Fitting a nanobody to a bacterial PTS sugar transporter subunit IIB

Oily side chains lie next to charged ones at this site on subunit IIB of a bacterial PTS sugar transporter. A binder must cover leucine, isoleucine and proline across helices, strands and loops while accommodating arginines and acidic groups, which are costly to pull out of water. All structures and binding effects here are inferred by computation, not observed in experiments.

Target sequence: MDFSLVRVDNRLVHGQIIETWLPFLRATRIIVVNDEVASSFFRETVIRMAVPREVDVLVYGVEEFGLSDNARQNEDGRTIVLFSGLNDIMRAFEDGFRFPSLNIGNLYSDDCTLRCSPSVALAATDIAHIRTLLESGVTVELRSVPSDKPLDVRALLAPGNEQGR

Starting nanobody: QVQLQESGGGLVQAGGSLRLSCKASGIIVSEYGMTWYRQAPGKERELVALIFPSGIPLTVDSVKGRFTISRDNVQNTVYLEMNNLKPEDTAVYYCNAFDVDTLKDYWGQGTQVTVSS

Co-folded model of the target and the binder:
């Protein structure tokens, strides 16, 4: 089954995930795919303590997640998968991770970025990754919380529609 | 048929400048995401700069402040102005056009830039 949400979020697990996405999706599991968290018992423990008891938390390194069929099993379809950036998603994608859609919730860069919303700024390399995902049939949306109107990233790439201002 | 023709490469000393051109036929550059990539020997091709159909430009951090992408819609040409060149900028530079509607892209044949120390 497809995951309920595959999301890029620089902060991984934080209040927006817990207070909005978990109840909105009725999610029973969070998978965190991040090398730093996977190699740090303390970071993993902090995440597990922040998430409600009834929600399972699994933590994987990027290569481990991308190469493992067991890590990518989604038995009930109520799983949120979190990456901290597009580079890690592309690493998992190159190793065989497939998904029909991607949510970009929080993504920041201080340098050379296209500011798309209060919570999303895309670097040139992020655009290259998004193009690869689009070419592979993945839909990509910008949406911080469920109450936001989703923005299809293709609208940002389309001709000239900023000219109205 | 779509064709992208790069020019303007060459040999330059470190600290020097070059302007690359990508003249397009078969497409109108203002309707596409136009991108410069580069590939150094033995390395993967990497994005350097892009300009959206809206005219908004972006560059990667490694060339920030040194490279500028622009376009001339009358000449149907995209430029890469490269200043303060470093030996690590040595690569073949490729022009790319990406159509967000068809998800098709087109590549030029490349132009060599060599920066001597």
């Amino acid at each position: 089954m497809d995951f309920s949400l595959v999301r890029v979020d620089n902060r991984l697990v934080h209040g927006q995930i817990i207070e909005t996405w978990l109840p909105f999706l009725r999610a029973t599991r969070i998978i965190v795919v991040n090398d730093e968290v996977a190699s740090s018992f303390f970071r993993e423990t902090v995440i597990r303590m922040a998430v409600p008891r009834e929600v399972d938390v699994l933590v994987y390194g990027v290569e481990e997640f991308g190469l493992s069929d067991n890590a990518r099993q989604n038995e009930d379809g109520r799983t949120i998968v979190l990456f901290s950036g597009l580079n890690d998603i592309m690493r998992a994608f190159e190793d065989g991770f497939r998904f029909p859609s991607l949510n970009i919730g929080n993504l920041y860069s201080d340098d050379c970025t296209l500011r798309c919303s209060p919570s999303v700024a895309l670097a040139a390399t992020d655009i290259a990754h998004i193009r690869t995902l689009l070419e592979s049939g993945v839909t990509v949306e910008l949406r911080s919380v469920p109450s936001d109107k989703p923005l299809d990233v293709r609208a940002l790439l389309a001709p000239g529609n900023e000219q109205g201002r | 048929q779509v064709q992208l023709q790069e020019s303007g490469g060459g040999l330059v000393q470190a600290g020097g400048s070059l302007r690359l051109s990508c003249k397009a036929s078969g497409i109108i550059v203002s309707e596409y995401g136009m991108t410069w990539y580069r590939q150094a020997p033995g390395k993967e091709r990497e994005l350097v700069a892009l300009i959206f159909p809206s005219g908004i430009p972006l560059t990667v951090d490694s060339v920030k402040g040194r490279f500028t992408i622009s376009r001339d819609n009358v000449q149907n040409t995209v430029y890469l102005e490269m200043n303060n060149l470093k030996p690590e900028d040595t690569a073949v530079y490729y022009c790319n056009a990406f159509d967000v509607d068809t998800l098709k892209d087109y590549w030029g044949q490349g132009t060599q830039v060599t920066v001597s120390s």

Numbering runs sequentially along each chain, without an antibody scheme. Residues named from 111 upward are the target's, and lower numbers are the binder's. Each variant is compared with the parent, the best design so far.

Variant 1. Following L58N, the binder is predicted to bind more weakly. In CDR2, Leu58 rests against the target's Thr113, Leu114 and Ala124, whereas the asparagine variant has no reliable pose. A polar amide probably suits this largely nonpolar patch poorly, and leucine stays.

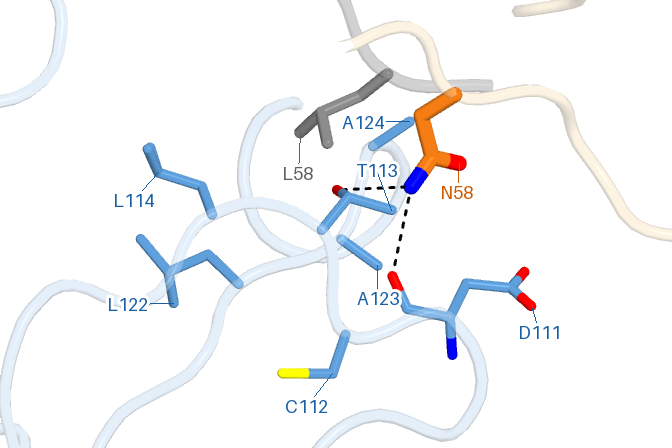
L58N near the target's Thr113, Leu114 and Ala124, with the old side chain gray, the new one orange and target residues blue. Here and below, any dashes link polar atoms that lie close in one sampled model; a bond that most other predictions lack is treated as absent in the text.

Variant 2. The binder with F52Y is a weaker predicted hit than the parent. Phe52, also in CDR2, lies against the target's Leu114, Ile127 and Leu157. The variant cannot be placed confidently, perhaps because these hydrocarbon side chains offer the added hydroxyl neither room nor a partner.

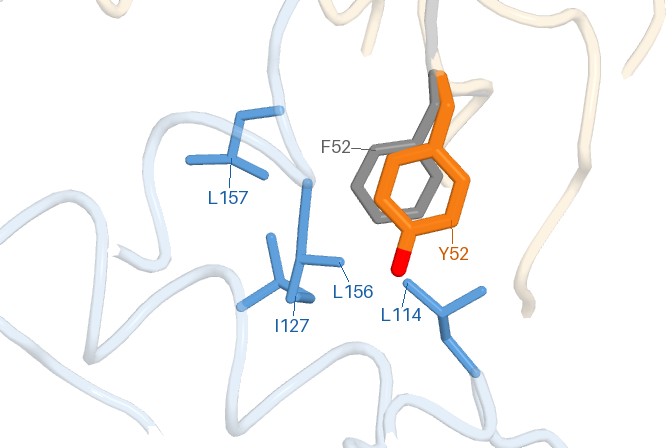
F52Y overlaid on the parent's pose, near Leu114, Ile127 and Leu157.

Variant 3. Upon D105W, the complex is expected to form more readily. Asp105 in CDR3 sits near the target's like-charged Glu135. Tryptophan removes that likely repulsion and lies against Arg131 and Glu135, while the binder's framework Leu47 trades Ala128 for Thr125. This variant becomes the parent.

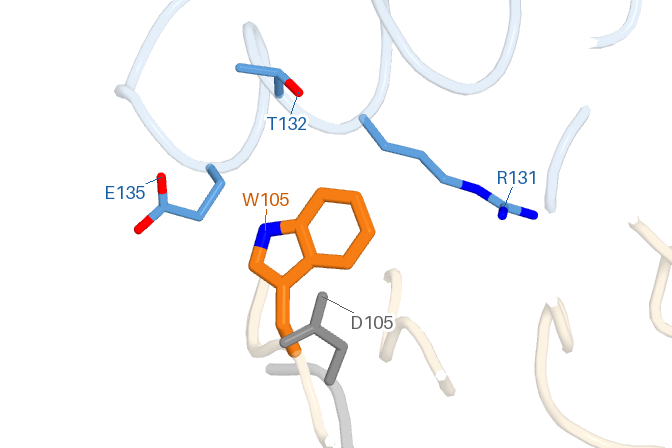
D105W beside the target's Arg131 and Glu135.

Variant 4. Together, G33Y, T59L and F98W probably leave the binder holding the target far less tightly. In the parent, Gly33 in CDR1 grazes Arg131, Thr59 in CDR2 grazes Ala124, and Phe98 in CDR3 presses on Arg131. No dependable pose emerges, and this variant alone cannot apportion the blame.

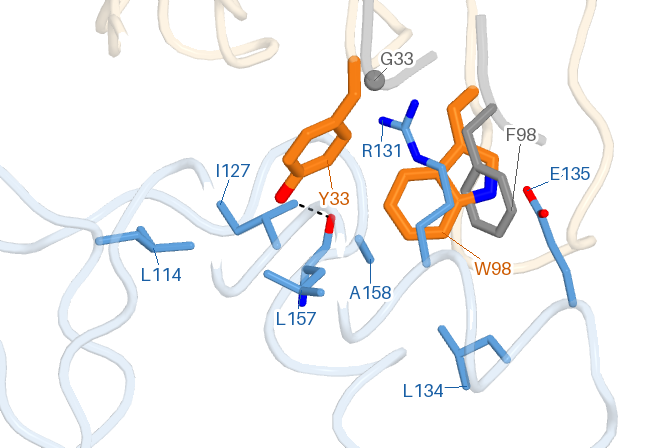
F98W and G33Y near the target's Ile127, Arg131 and Glu135.

Variant 5. Think of F98W alone as a large predicted downgrade to binding. Phe98 touches Arg131, and the tryptophan variant finds no convincing placement. This parent already has Trp105 against the same arginine, so a second indole may crowd it. The mutation is dropped.

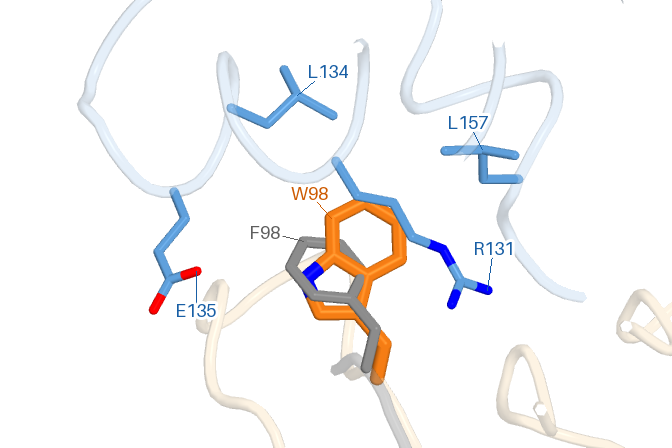
F98W near the target's Arg131, Leu134 and Glu135.

Variant 6. According to the prediction, L58G makes the binder much worse at holding the target. Leu58 here covers Cys112, Thr113 and Ala124, and with glycine the pose is uncertain. Together with the asparagine result, this suggests a need for nonpolar bulk.

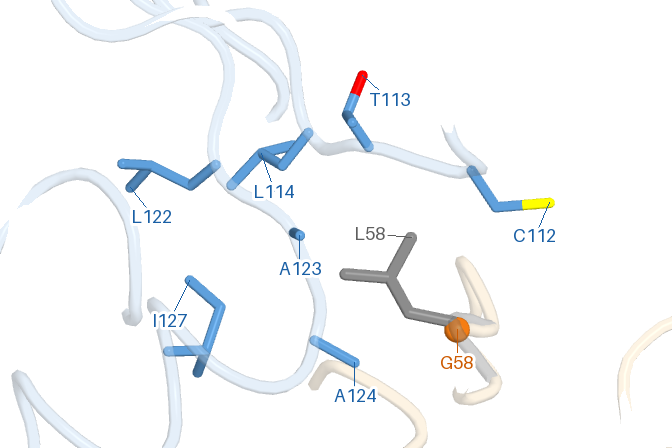
L58G overlaid on the parent's pose, near Cys112, Thr113 and Ala124.

Variant 7. Following I56W, the binder is predicted to bind far more weakly. Ile56 in CDR2 only brushes Leu114, and the variant yields no trustworthy complex. So light a contact does not explain the loss, though the indole may be too large to fit.

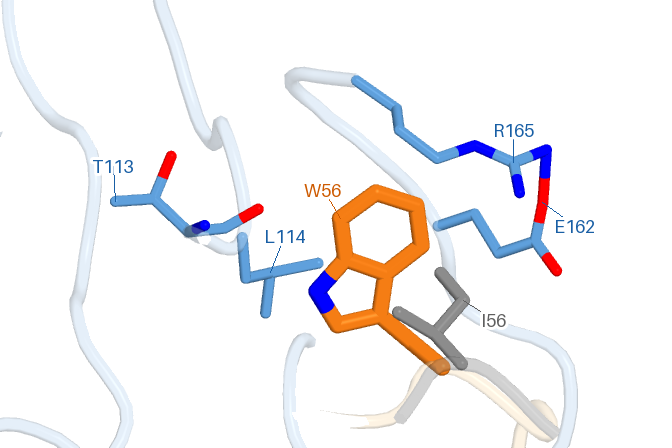
I56W overlaid on the parent's pose, near Thr113 and Leu114.

Variant 8. The binder with L103Y is a much weaker predicted hit. Leu103 in CDR3 leans on the target's helix at Leu134 and Glu135. Tyrosine leaves the pose unresolved, possibly because a long, rigid ring cannot nestle there as leucine does.

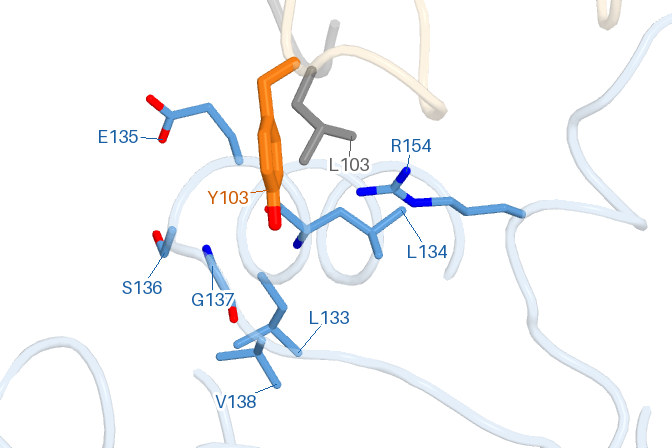
L103Y overlaid on the parent's pose, near Leu134 and Glu135.

Variant 9. Upon P53R, the complex is expected to form far less readily. Pro53 in CDR2 meets the target's Pro159, and the arginine variant has no credible placement. Exchanging a compact ring for a flexible, charged chain may disturb both that contact and the loop's shape.

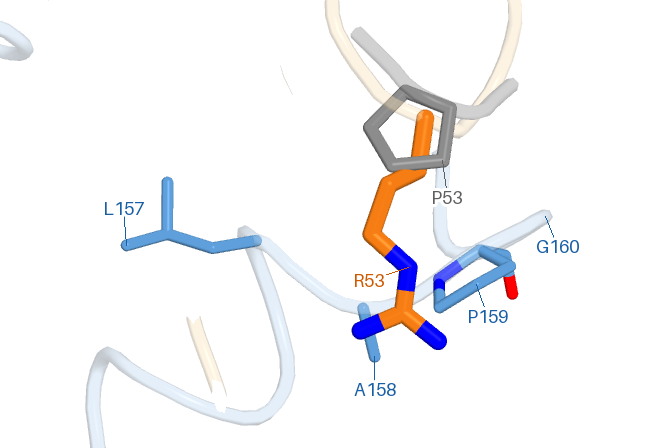
P53R overlaid on the parent's pose, near Leu157, Ala158 and Pro159.

Variant 10. V100A probably leaves the binder attached less tightly. Val100 in CDR3 touches Arg154 and Leu157, while the alanine variant cannot be positioned with confidence. This parent may depend on the packing that valine's branches supply, and valine stays.

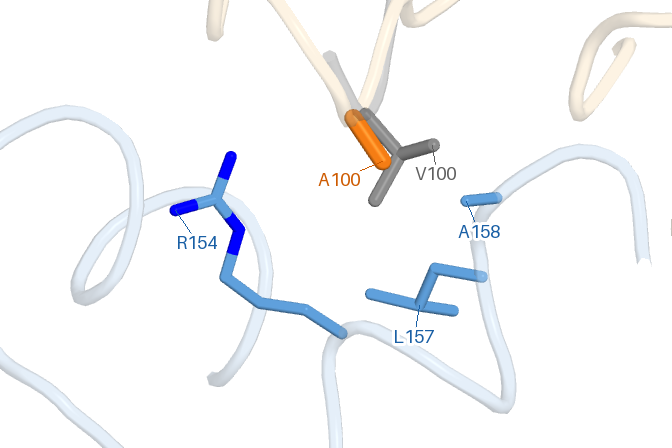
V100A near the target's Arg154, Leu157 and Ala158.

Variant 11. Think of E31M, F52L and W105D together as a predicted upgrade. In CDR1, Met31 settles against Pro159, which glutamate only skimmed. Leu52 keeps Leu114 and Ile127 but releases Leu157, and the restored Asp105 gives up tryptophan's packing and again faces Glu135. Elsewhere, the binder's Pro53 gains Leu157, Ile56 closes on Leu114, and framework Lys64 forms a salt bridge with Asp111. No single mutation can take the credit, and all three enter the new parent.

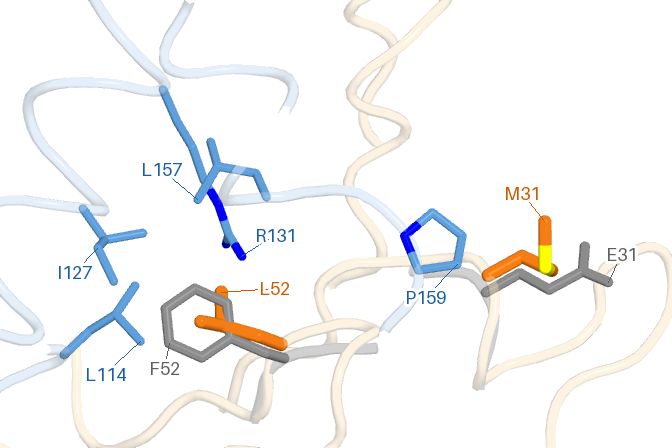
F52L and E31M near the target's Leu114, Ile127 and Pro159.

Variant 12. According to the prediction, G33L makes the binder much better at holding the target. Glycine grazed Arg131, and leucine merely grazes Ile127. The binder's Leu58 gains Cys112, while its Thr35 loses a hydrogen bond to Arg131. These changes hardly explain so large a gain, although leucine might steady CDR1. This becomes the parent.

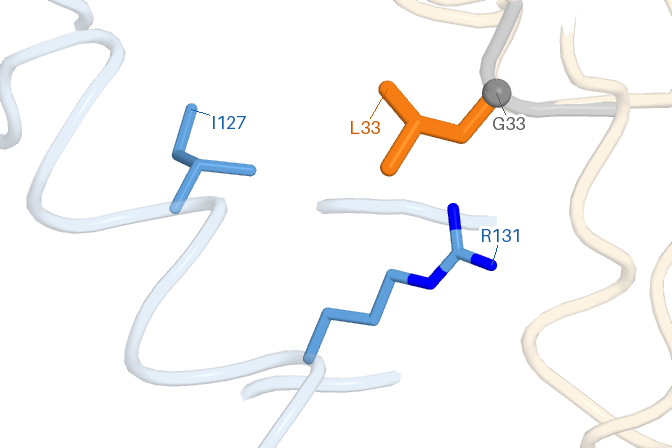
G33L near the target's Ile127 and Arg131.

Variant 13. Following P53V, the binder is predicted to bind more weakly. Proline spans Leu157, Ala158 and Pro159, but valine retains only Ala158, and the binder's Met31 also loses Pro159. Nonpolar character alone appears insufficient here.

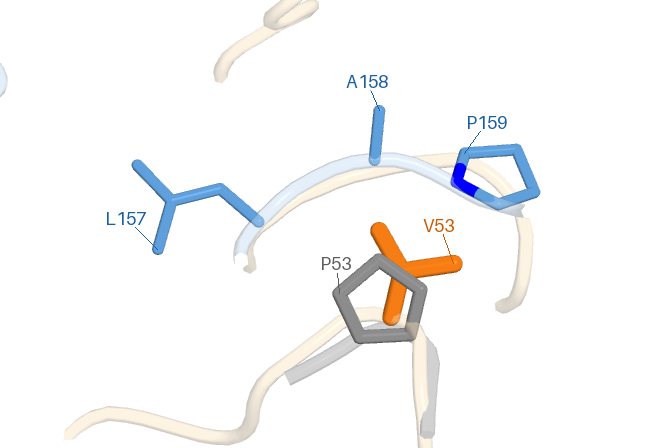
P53V beside the target's Leu157, Ala158 and Pro159.

Variant 14. The binder with P53S is a weaker predicted hit than the parent. Serine hydrogen-bonds to the backbone of Leu157 and still touches Pro159, but gives up proline's packing against Leu157 and Ala158. The new bond apparently cannot replace the ring's fit and rigidity, so proline stays.

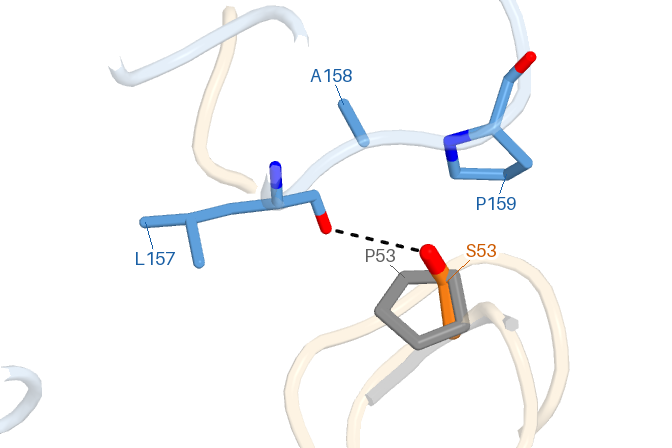
P53S beside the target's Leu157, Ala158 and Pro159.

Variant 15. Upon L33F, F98I and L103K, the complex is expected to form far less readily. In the parent, Leu33 skims Ile127, Phe98 covers Arg131 and Glu135, and Leu103 meets Leu134. The variant has no reliable pose. Added bulk, a lost aromatic face or a charge beside Leu134 could each be responsible.

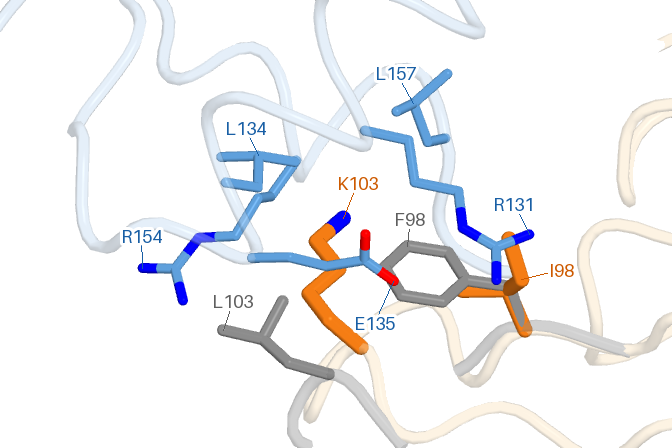
L103K and F98I overlaid on the parent's pose, near Arg131, Leu134 and Glu135.

Variant 16. Tried on this parent, V100A probably leaves the binder attached about as tightly. Valine reaches Arg154, Leu157 and Ala158, and alanine keeps only Leu157. Unlike in variant 10, the rest of the interface seems able to absorb the loss. With no gain, valine remains.

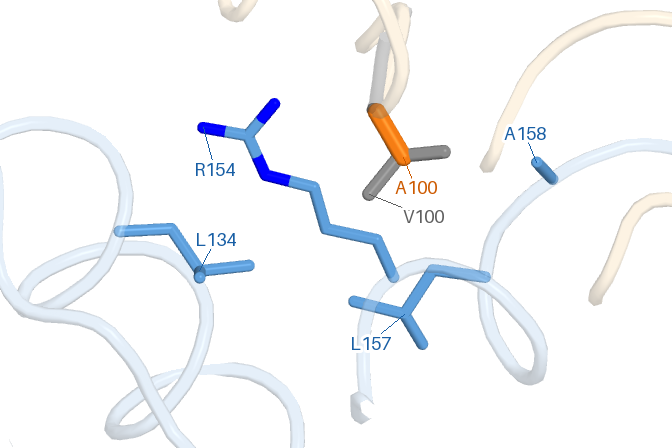
V100A beside the target's Arg154, Leu157 and Ala158.

Variant 17. Think of F98W, on this parent, as a predicted upgrade. Tryptophan keeps phenylalanine's contacts with Arg131 and Glu135, extends to Leu134 and hydrogen-bonds to Glu135, as an indole NH can. The contrast with variant 5 may reflect room left by the return to Asp105, although positions 31, 33 and 52 also differ. Trp98 is carried forward.

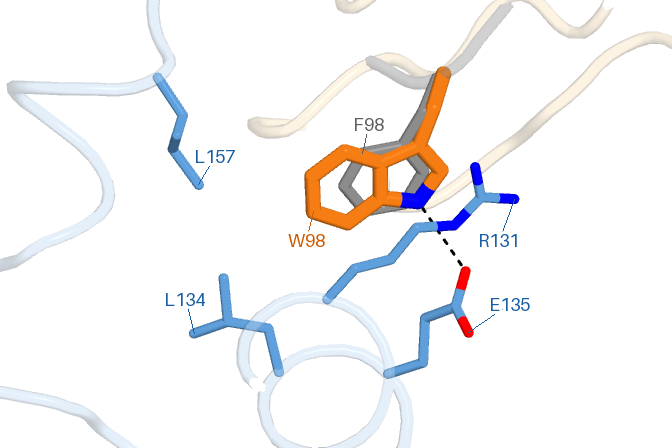
F98W beside the target's Arg131, Leu134 and Glu135.

Variant 18. According to the prediction, V100A now makes the binder about as good at holding the target as before. Alanine loses Arg154 but keeps Leu157 and Ala158, and the binder's Trp98 reaches Leu157, perhaps compensating. The parent is retained.

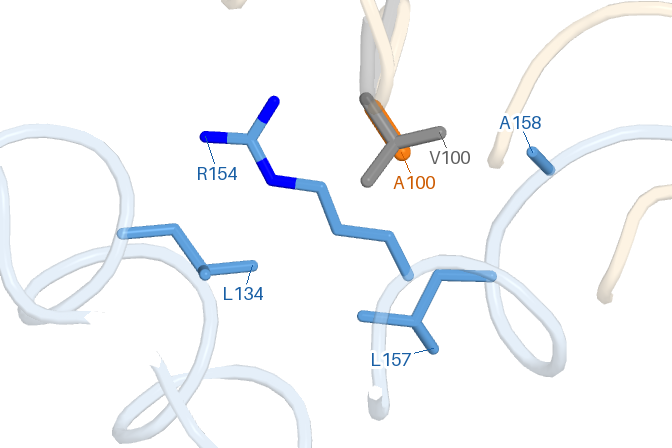
V100A near the target's Arg154, Leu157 and Ala158.

The best design is variant 17, which differs from the start by E31M, G33L, F52L and F98W. It has a confidently modelled interface and is predicted to bind far better than the starting nanobody.

Final sequence: QVQLQESGGGLVQAGGSLRLSCKASGIIVSMYLMTWYRQAPGKERELVALILPSGIPLTVDSVKGRFTISRDNVQNTVYLEMNNLKPEDTAVYYCNAWDVDTLKDYWGQGTQVTVSS

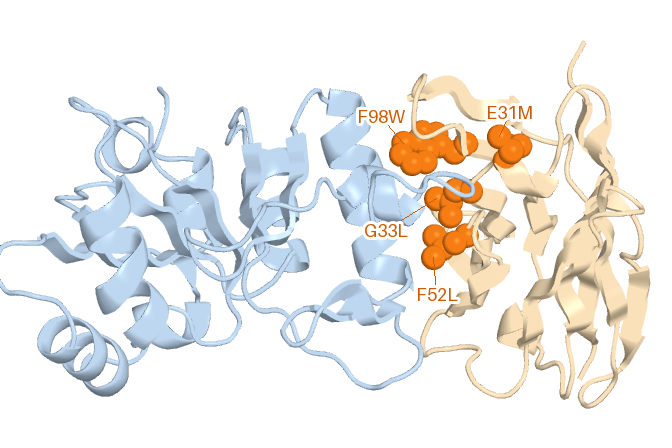
The final complex, with the target pale blue, the binder pale orange and side chains that differ from the start as orange spheres.

The predictions favor moderately sized nonpolar side chains over the target's oily surface. The binder's Leu47, Leu50, Leu52, Ile56 and Leu58 cover the region around Leu114, Ala124 and Ile127, while Pro53 and Met31 meet the loop at Pro159. Leucine at 33 is strongly favored over glycine despite little direct contact. Valine at 100 is acceptable throughout, and alanine only in the later parents.

On the charged helix, the predictions favor packing combined with polar partners. Trp98 lies across Arg131, Leu134 and Glu135 and hydrogen-bonds to the glutamate, with Leu103 alongside. In the final model, Arg131 also forms a hydrogen bond with the binder's Asn96 and a salt bridge with Asp105, which may offset that aspartate's closeness to Glu135.

The predictions disfavor asparagine or glycine at 58, tyrosine at 52 or 103, tryptophan at 56, and arginine, valine or serine in place of Pro53. They also caution against tryptophan at both 98 and 105: each helps in one parent, but the variants carrying both fare far worse.